# Reading the interface of a minibinder for an ANTAR protein

The target is an ANTAR domain-containing protein from Cryobacterium, possibly one domain of the full protein. Its site is mostly helical, with adjoining loops.

Target sequence: MTIESRQQIRQSESWYNPQVHQATGVIIAQTHADPDEALRRLVGHAESTGCPVDAVAADVIARRITFT

Starting 90-residue minibinder: MSKKEIKKKIKKLMKRIKNLIDEAEYIIEMLKKGDKSEIKKAKKLIKDGEKILKEVVNMKGVPEEVFANQAFPLNLLSFQIDLIKKLLAQ

Structure prediction before any mutation:
């Protein structure tokens, strides 16, 4: 995951989706990752599965996906 | 540490984070204008901001919903620190 991918989400409509931020908070709670790493994990999962970031965020909030 | 003590400490840390966000907004505006008067404060904010973000995310026993509900200020301050670093490097 590159720093440019994190900056792309911050410049996208997904930055304004409250579920994206809520999902990063869930990842922080599960892993103690800092905010940048939590966002990288969210975006990385979306890239590896071909799913939109907003859909992955909803899955994380619903506990359909967990990080360890 | 009890659940009450954990929530009280998180509330205190989040208040400090929100104050840093306000300060960072001003510093970013000044740095974008080329105003060098805030460089020393910018460097201090990076150091203080990174320290408090690390303290918050490493707290144990914090309920998951607290991190979920407070994630935006954490993400915003982290972004502001990155932006300040880039502006200082110009």
């Amino acid at each position: 995951m590159t720093i440019e991918s994190r900056q792309q989400i911050r410049q996208s409509e997904s930055w304004y989706n409250p579920q994206v931020h809520q999902a990063t908070g869930v990842i922080i709670a599960q892993t103690h990752a800092d905010p940048d790493e939590a966002l990288r994990r969210l975006v990385g999962h979306a890239e590896s599965t071909g799913c939109p970031v907003d859909a992955v965020a909803a899955d994380v909030i619903a506990r359909r996906i967990t990080f360890t | 540490m009890s659940k009450k003590e954990i929530k009280k400490k998180i509330k205190k840390l989040m208040k400090r984070i929100k104050n840093l966000i306000d300060e960072a907004e001003y510093i970013i505006e000044m740095l974008k204008k080329g105003d060098k008067s805030e460089i020393k404060k910018a460097k201090k904010l990076i150091k203080d901001g990174e320290k408090i973000l690390k303290e918050v995310v490493n707290m144990k026993g914090v309920p998951e919903e607290v991190f979920a509900n407070q994630a935006f200020p954490l993400n915003l301050l982290s972004f502001q620190i990155d932006l300040i670093k880039k502006l200082l490097a110009q």

All structures and binding outcomes here are computed predictions, with nothing measured experimentally. Each mutant is compared with the parent, the best design so far. Substituted residues belong to the binder, and the partners they touch belong to the target.

## 1. V57E, E64K, F72P

Val57, in helix 2, packs against Ile28, Ala33 and Asp34. In helix 3, Glu64 salt-bridges Arg63, and Phe72 rests on Trp15 and His21. How does this mutant fare?

Result: Predicted binding is greatly impaired, with no reliable pose. Both new charges would face like charges, and proline probably disrupts the helix.

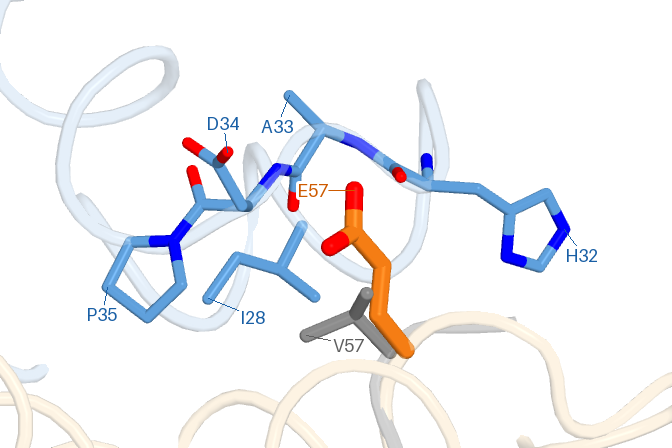
V57E on the parent's pose near target Ile28 and Asp34, with the old side chain gray, the new orange and target residues blue. Each close-up shows one of several predicted models, with close polar atoms joined by dashes; the discussion ignores those that don't recur across predictions.

## 2. N58S, E64D, L74A

Asn58 grazes His32, Glu64 pairs with Arg63, and Leu74 brushes Ile28 and Pro35. How would shortening all three change the interaction?

Result: It would weaken sharply in the model, which finds no convincing placement. Aspartate keeps the charge but may not reach Arg63.

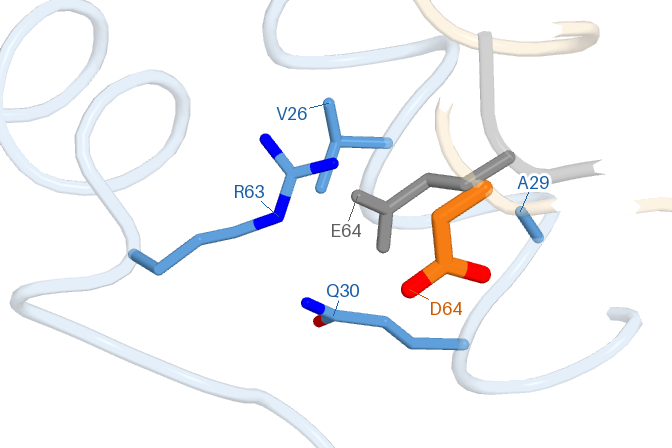
E64D near target Ala29 and Arg63.

## 3. A68L, N75Q, S78M

Ala68 skims Gln22, Gly25 and Val26. Asn75 hydrogen-bonds to His21 and Thr24 beside Trp15, and Ser78 to Asp36. Where does this mutant rank?

Result: Below the parent in predicted binding. Leu68 and Met78 add packing and Gln75 keeps its hydrogen bonds, but the Trp15 contact and Asp36 bond go. Binder Ala71 also leaves His21 and binder Asp82 loses Arg10, suggesting that bulk displaces the helix.

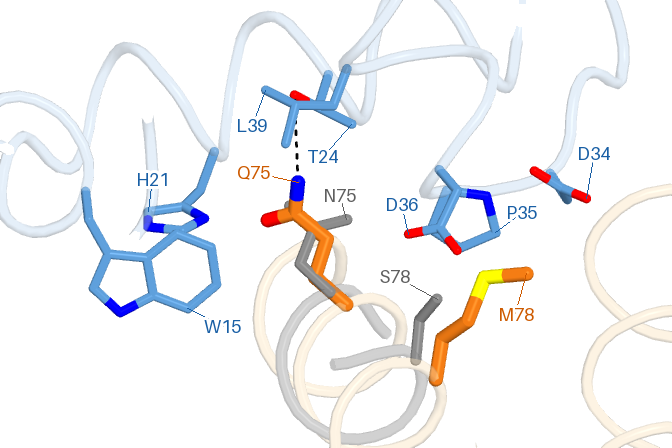
N75Q and S78M near target His21, Thr24 and Asp36.

## 4. E64D, F79I, K86R

Glu64 pairs with Arg63, Phe79 lies against Arg10, and Lys86 grazes Gln7. Gain, loss or no change?

Result: A large predicted loss, leaving the pose uncertain. The shortened acid is again a suspect, though it never appears alone.

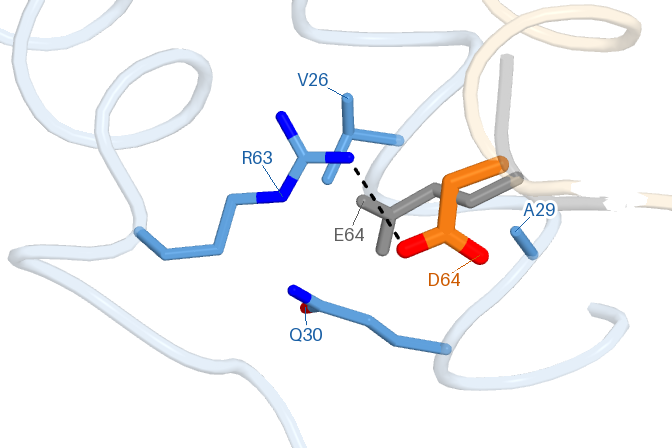
E64D beside target Ala29 and Arg63.

## 5. F67W, L74Y, K86R

Phe67 covers Gly25, Ile28 and Ala29, while Leu74 brushes Pro35 and Lys86 grazes Gln7. Is this mutant likely to be stickier?

Result: No, it is predicted to be far less sticky, without a dependable pose. The larger rings may crowd a closely fitting surface.

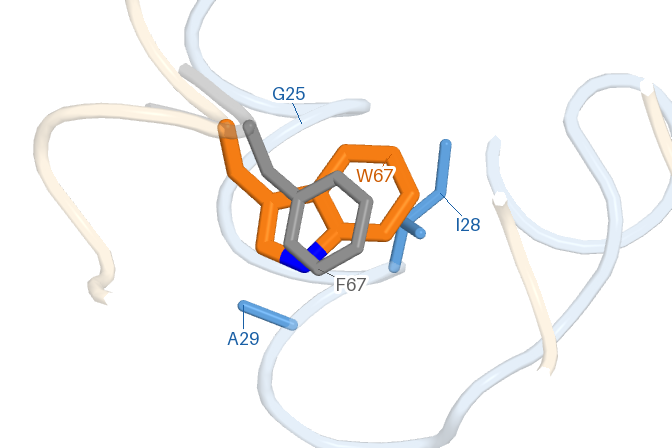
F67W on the parent's pose at target Gly25, Ile28 and Ala29.

## 6. E64D, L76E, F79Y

Glu64 pairs with Arg63, Leu76 skims Trp15, and Phe79 meets Arg10. Upgrade or downgrade?

Result: A steep predicted downgrade, with no settled pose. E64D now recurs in three such mutants, strengthening the suspicion that length matters there.

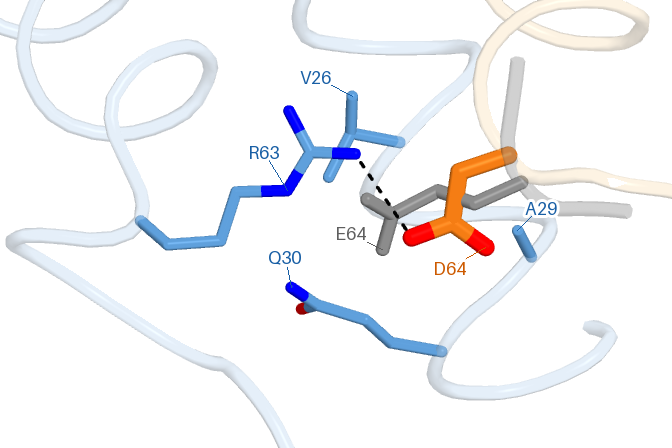
E64D with target Val26, Ala29 and Arg63.

## 7. L83I, K86E

Late in helix 3, Leu83 has no lasting target contact and Lys86 grazes Gln7. What happens to binding?

Result: Predicted binding improves, and this mutant becomes the parent. Neither new residue adds contacts, but binder Phe79 gains Trp15. Glutamate may suit the nearby target Arg6 and Arg10 better than lysine.

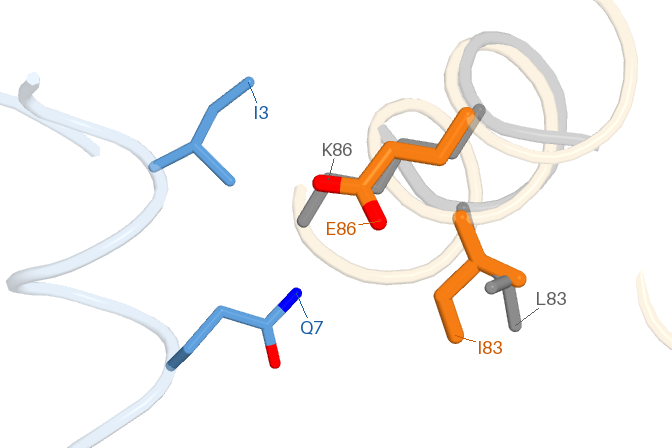
K86E and L83I near target Ile3 and Gln7.

## 8. F79M, D82S

Phe79 packs against Arg10 and Trp15. Asp82 salt-bridges Arg6 and Arg10 but sits near Asp36. How would these substitutions change the interaction?

Result: Predicted binding hardly changes, so the parent stays. Met79 keeps both contacts, while Ser82 only brushes Arg6. Relief from repulsion by Asp36 may offset the lost salt bridges.

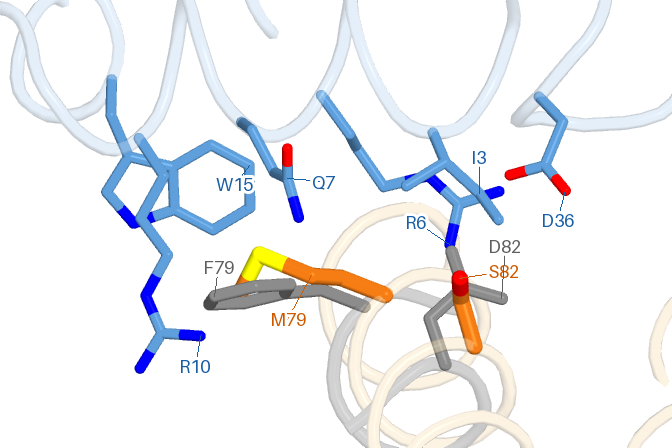
D82S and F79M near target Arg6, Arg10, Trp15 and Asp36.

## 9. L53M, N58I, E86V

Leu53, Asn58 and Glu86 lightly touch Pro35, His32 and Gln7, respectively. How does this mutant rank?

Result: Below the parent in the model. Met53 and Val86 make no lasting contact, and Ile58 still only grazes His32. Binder Ala71 loses His21 and binder Ser78 loses Pro35, hinting at a looser fit.

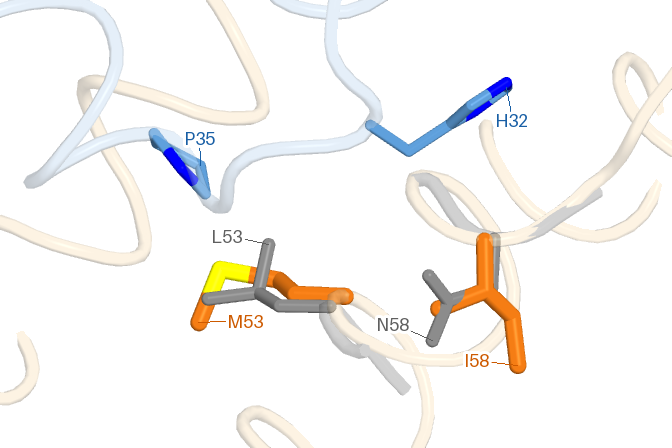
N58I and L53M near target His32 and Pro35.

## 10. V57I, K60L, A71G

Val57 packs against Ile28 and Asp34, the loop residue Lys60 grazes His32, and Ala71 rests on His21. Gain, loss or no change?

Result: A heavy predicted loss, with no trustworthy pose. Isoleucine may crowd the target loop, while glycine removes a packing methyl and tends to destabilise helices.

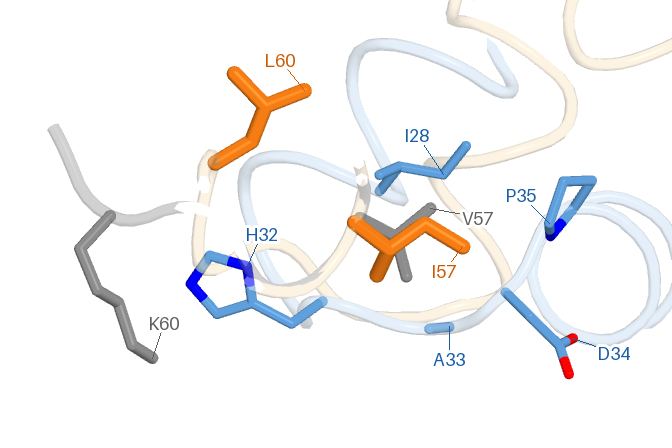
V57I and K60L on the parent's pose near target His32 and Asp34.

## 11. V57S, A68V, L76N

Val57 packs against Ile28 and Asp34, its backbone bonded to His32. Ala68 meets Gln22, and Leu76 skims Trp15. Is this mutant likely to be stickier?

Result: Yes, by prediction, and it becomes the parent. Ser57 gives up Ile28 but adds a hydrogen bond to the Ala33 backbone, Val68 adds Val26, and Asn76 stays peripheral. Binder Leu53 and Leu74 settle onto Pro35 as Ser78 eases off, and binder Lys60 packs against His32. Small serine may let the target loop nestle closer.

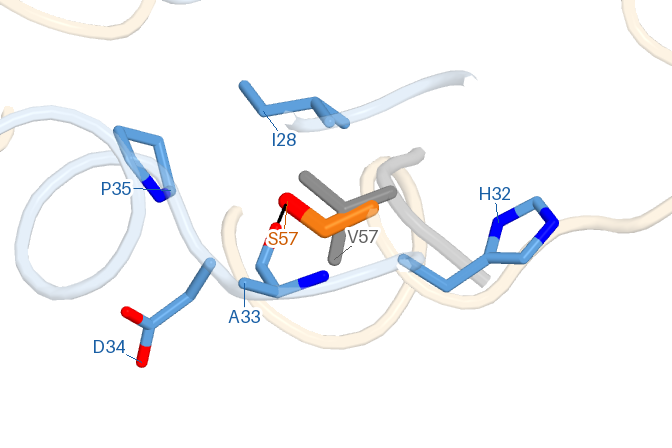
V57S beside target His32, Ala33 and Asp34.

## 12. N58K, L74V, N75V

Asn58 grazes His32, Leu74 packs against Pro35, and Asn75 bonds to His21 and Thr24. Upgrade or downgrade?

Result: A major predicted downgrade, with no reliable placement. Valine's side chain cannot make those hydrogen bonds, and at 74 it may fall short of Pro35.

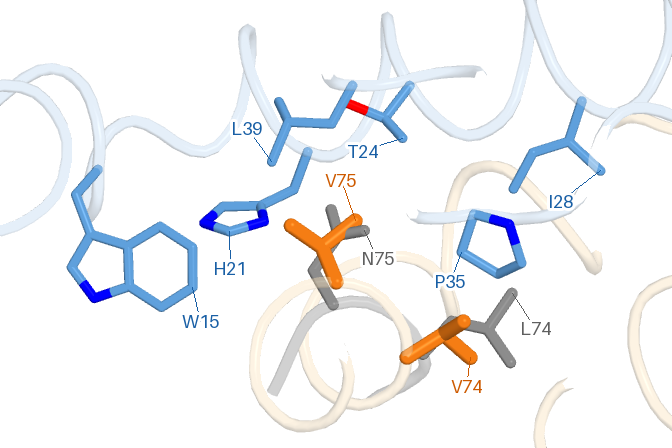
N75V and L74V near target His21, Thr24 and Pro35.

## 13. S57D, A71I, N76V

Ser57 bonds to His32 and Ala33 beside Asp34, Ala71 rests on His21, and Asn76 skims Trp15. How does binding respond?

Result: Predicted binding is severely impaired and the pose unresolved. Asp34 may repel the new acid, and isoleucine may overfill position 71.

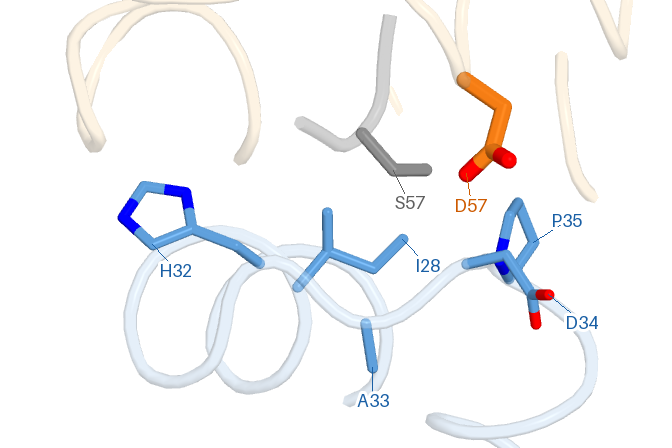
S57D near target Ala33 and Asp34.

## 14. F67Y, A71Y, F72T

Phe67 covers Gly25, Ile28 and Ala29. Ala71 and Phe72 meet His21, with Phe72 also on Trp15. How would the interaction change?

Result: It is expected to weaken greatly, with no convincing pose. The tyrosines probably lack room against the target helix, and threonine offers less nonpolar surface.

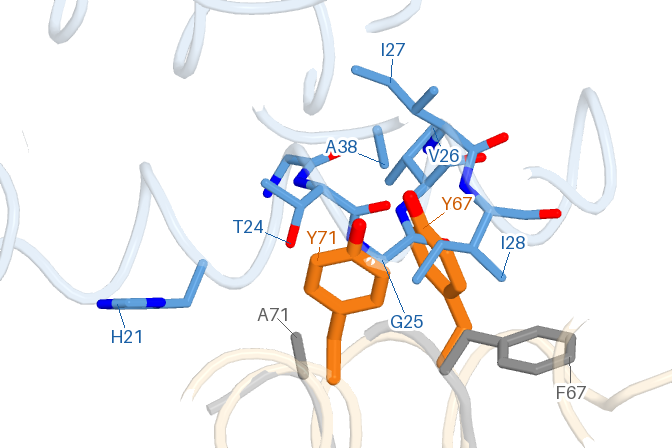
A71Y and F67Y on the parent's pose near target His21, Gly25 and Ile28.

## 15. N58Q, F72L, F79M

Asn58 grazes His32, Phe72 meets Trp15 and His21, and Phe79 meets Arg10 and Trp15. Where does this mutant rank?

Result: Above the parent in predicted binding, so it takes over. Gln58 still grazes His32, Leu72 keeps only His21, and Met79 keeps both partners. The contacts do not explain the gain.

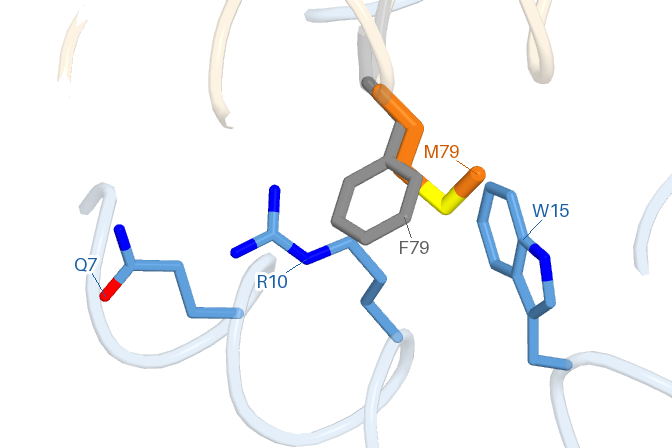
F79M near target Arg10 and Trp15.

## 16. L53F, S78A

Leu53 packs against Pro35, and Ser78 lightly touches Pro35 and Asp36. Gain, loss or no change?

Result: A large predicted loss, with no dependable pose. Phenylalanine may be too bulky beside Pro35, and alanine removes a hydroxyl near Asp36.

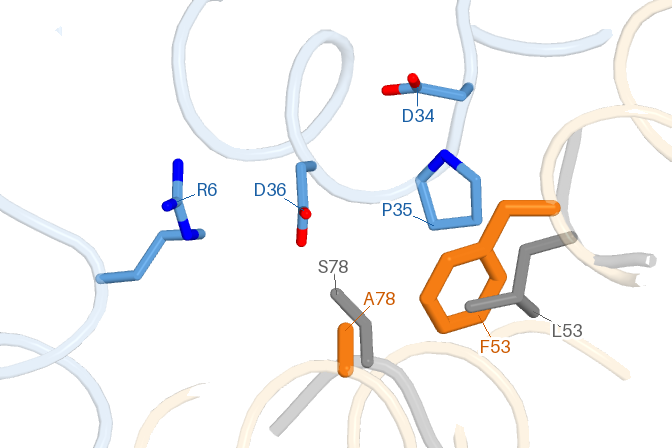
L53F and S78A near target Pro35 and Asp36.

## 17. A71G, S78R, E86D

Ala71 rests on His21, Ser78 brushes Pro35 and Asp36, and Glu86 now hydrogen-bonds to Gln7. Is this mutant likely to be stickier?

Result: No, it is predicted to be much less sticky, with an uncertain pose. Glycine again removes the methyl, arginine may crowd the interface, and aspartate may not reach Gln7.

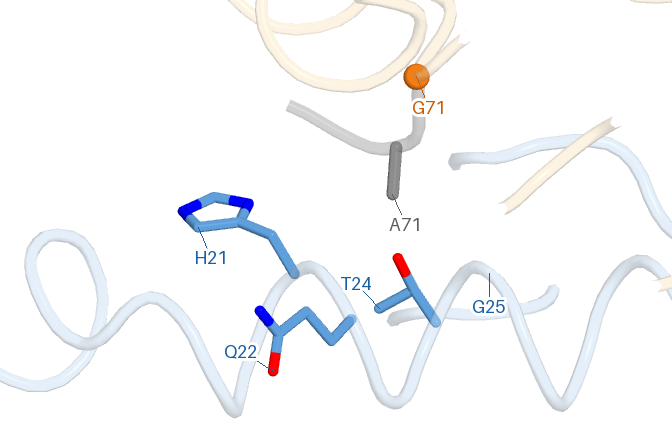
A71G on the parent's pose near target His21 and Gly25.

## The best design and what the target wants

Mutant 15 is best overall, with a confidently modelled interface and far better predicted binding than the start. It carries V57S, N58Q, A68V, F72L, L76N, F79M, L83I and K86E.

Final sequence: MSKKEIKKKIKKLMKRIKNLIDEAEYIIEMLKKGDKSEIKKAKKLIKDGEKILKEVSQMKGVPEEVFVNQALPLNNLSMQIDIIKELLAQ

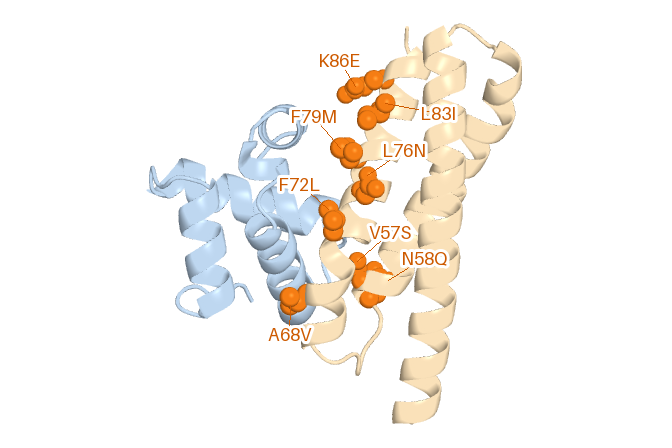
The final complex, with the target pale blue, the binder pale orange and changed side chains as orange spheres.

Substitutions always come in groups, so individual preferences are inferred. Against the target helix running through His21 and Ala29, the predictions favor closely fitted nonpolar binder residues: Phe67, Val68, Ala71 and Leu72. Binder Asn75 supplies hydrogen bonds to target His21 and Thr24, and binder Glu64 has the length to reach target Arg63.

Around the target loop, they favor a small, neutral serine at binder position 57, with leucines at 53 and 74 on target Pro35. Further along, binder Met79 covers target Arg10 and Trp15, and Glu86 reaches target Gln7. The acid at binder position 82 appears dispensable.

The predictions disfavor acids at binder position 57, a shorter or positive residue at 64, larger rings at 67, glycine or bulk at 71, and replacing Ser78.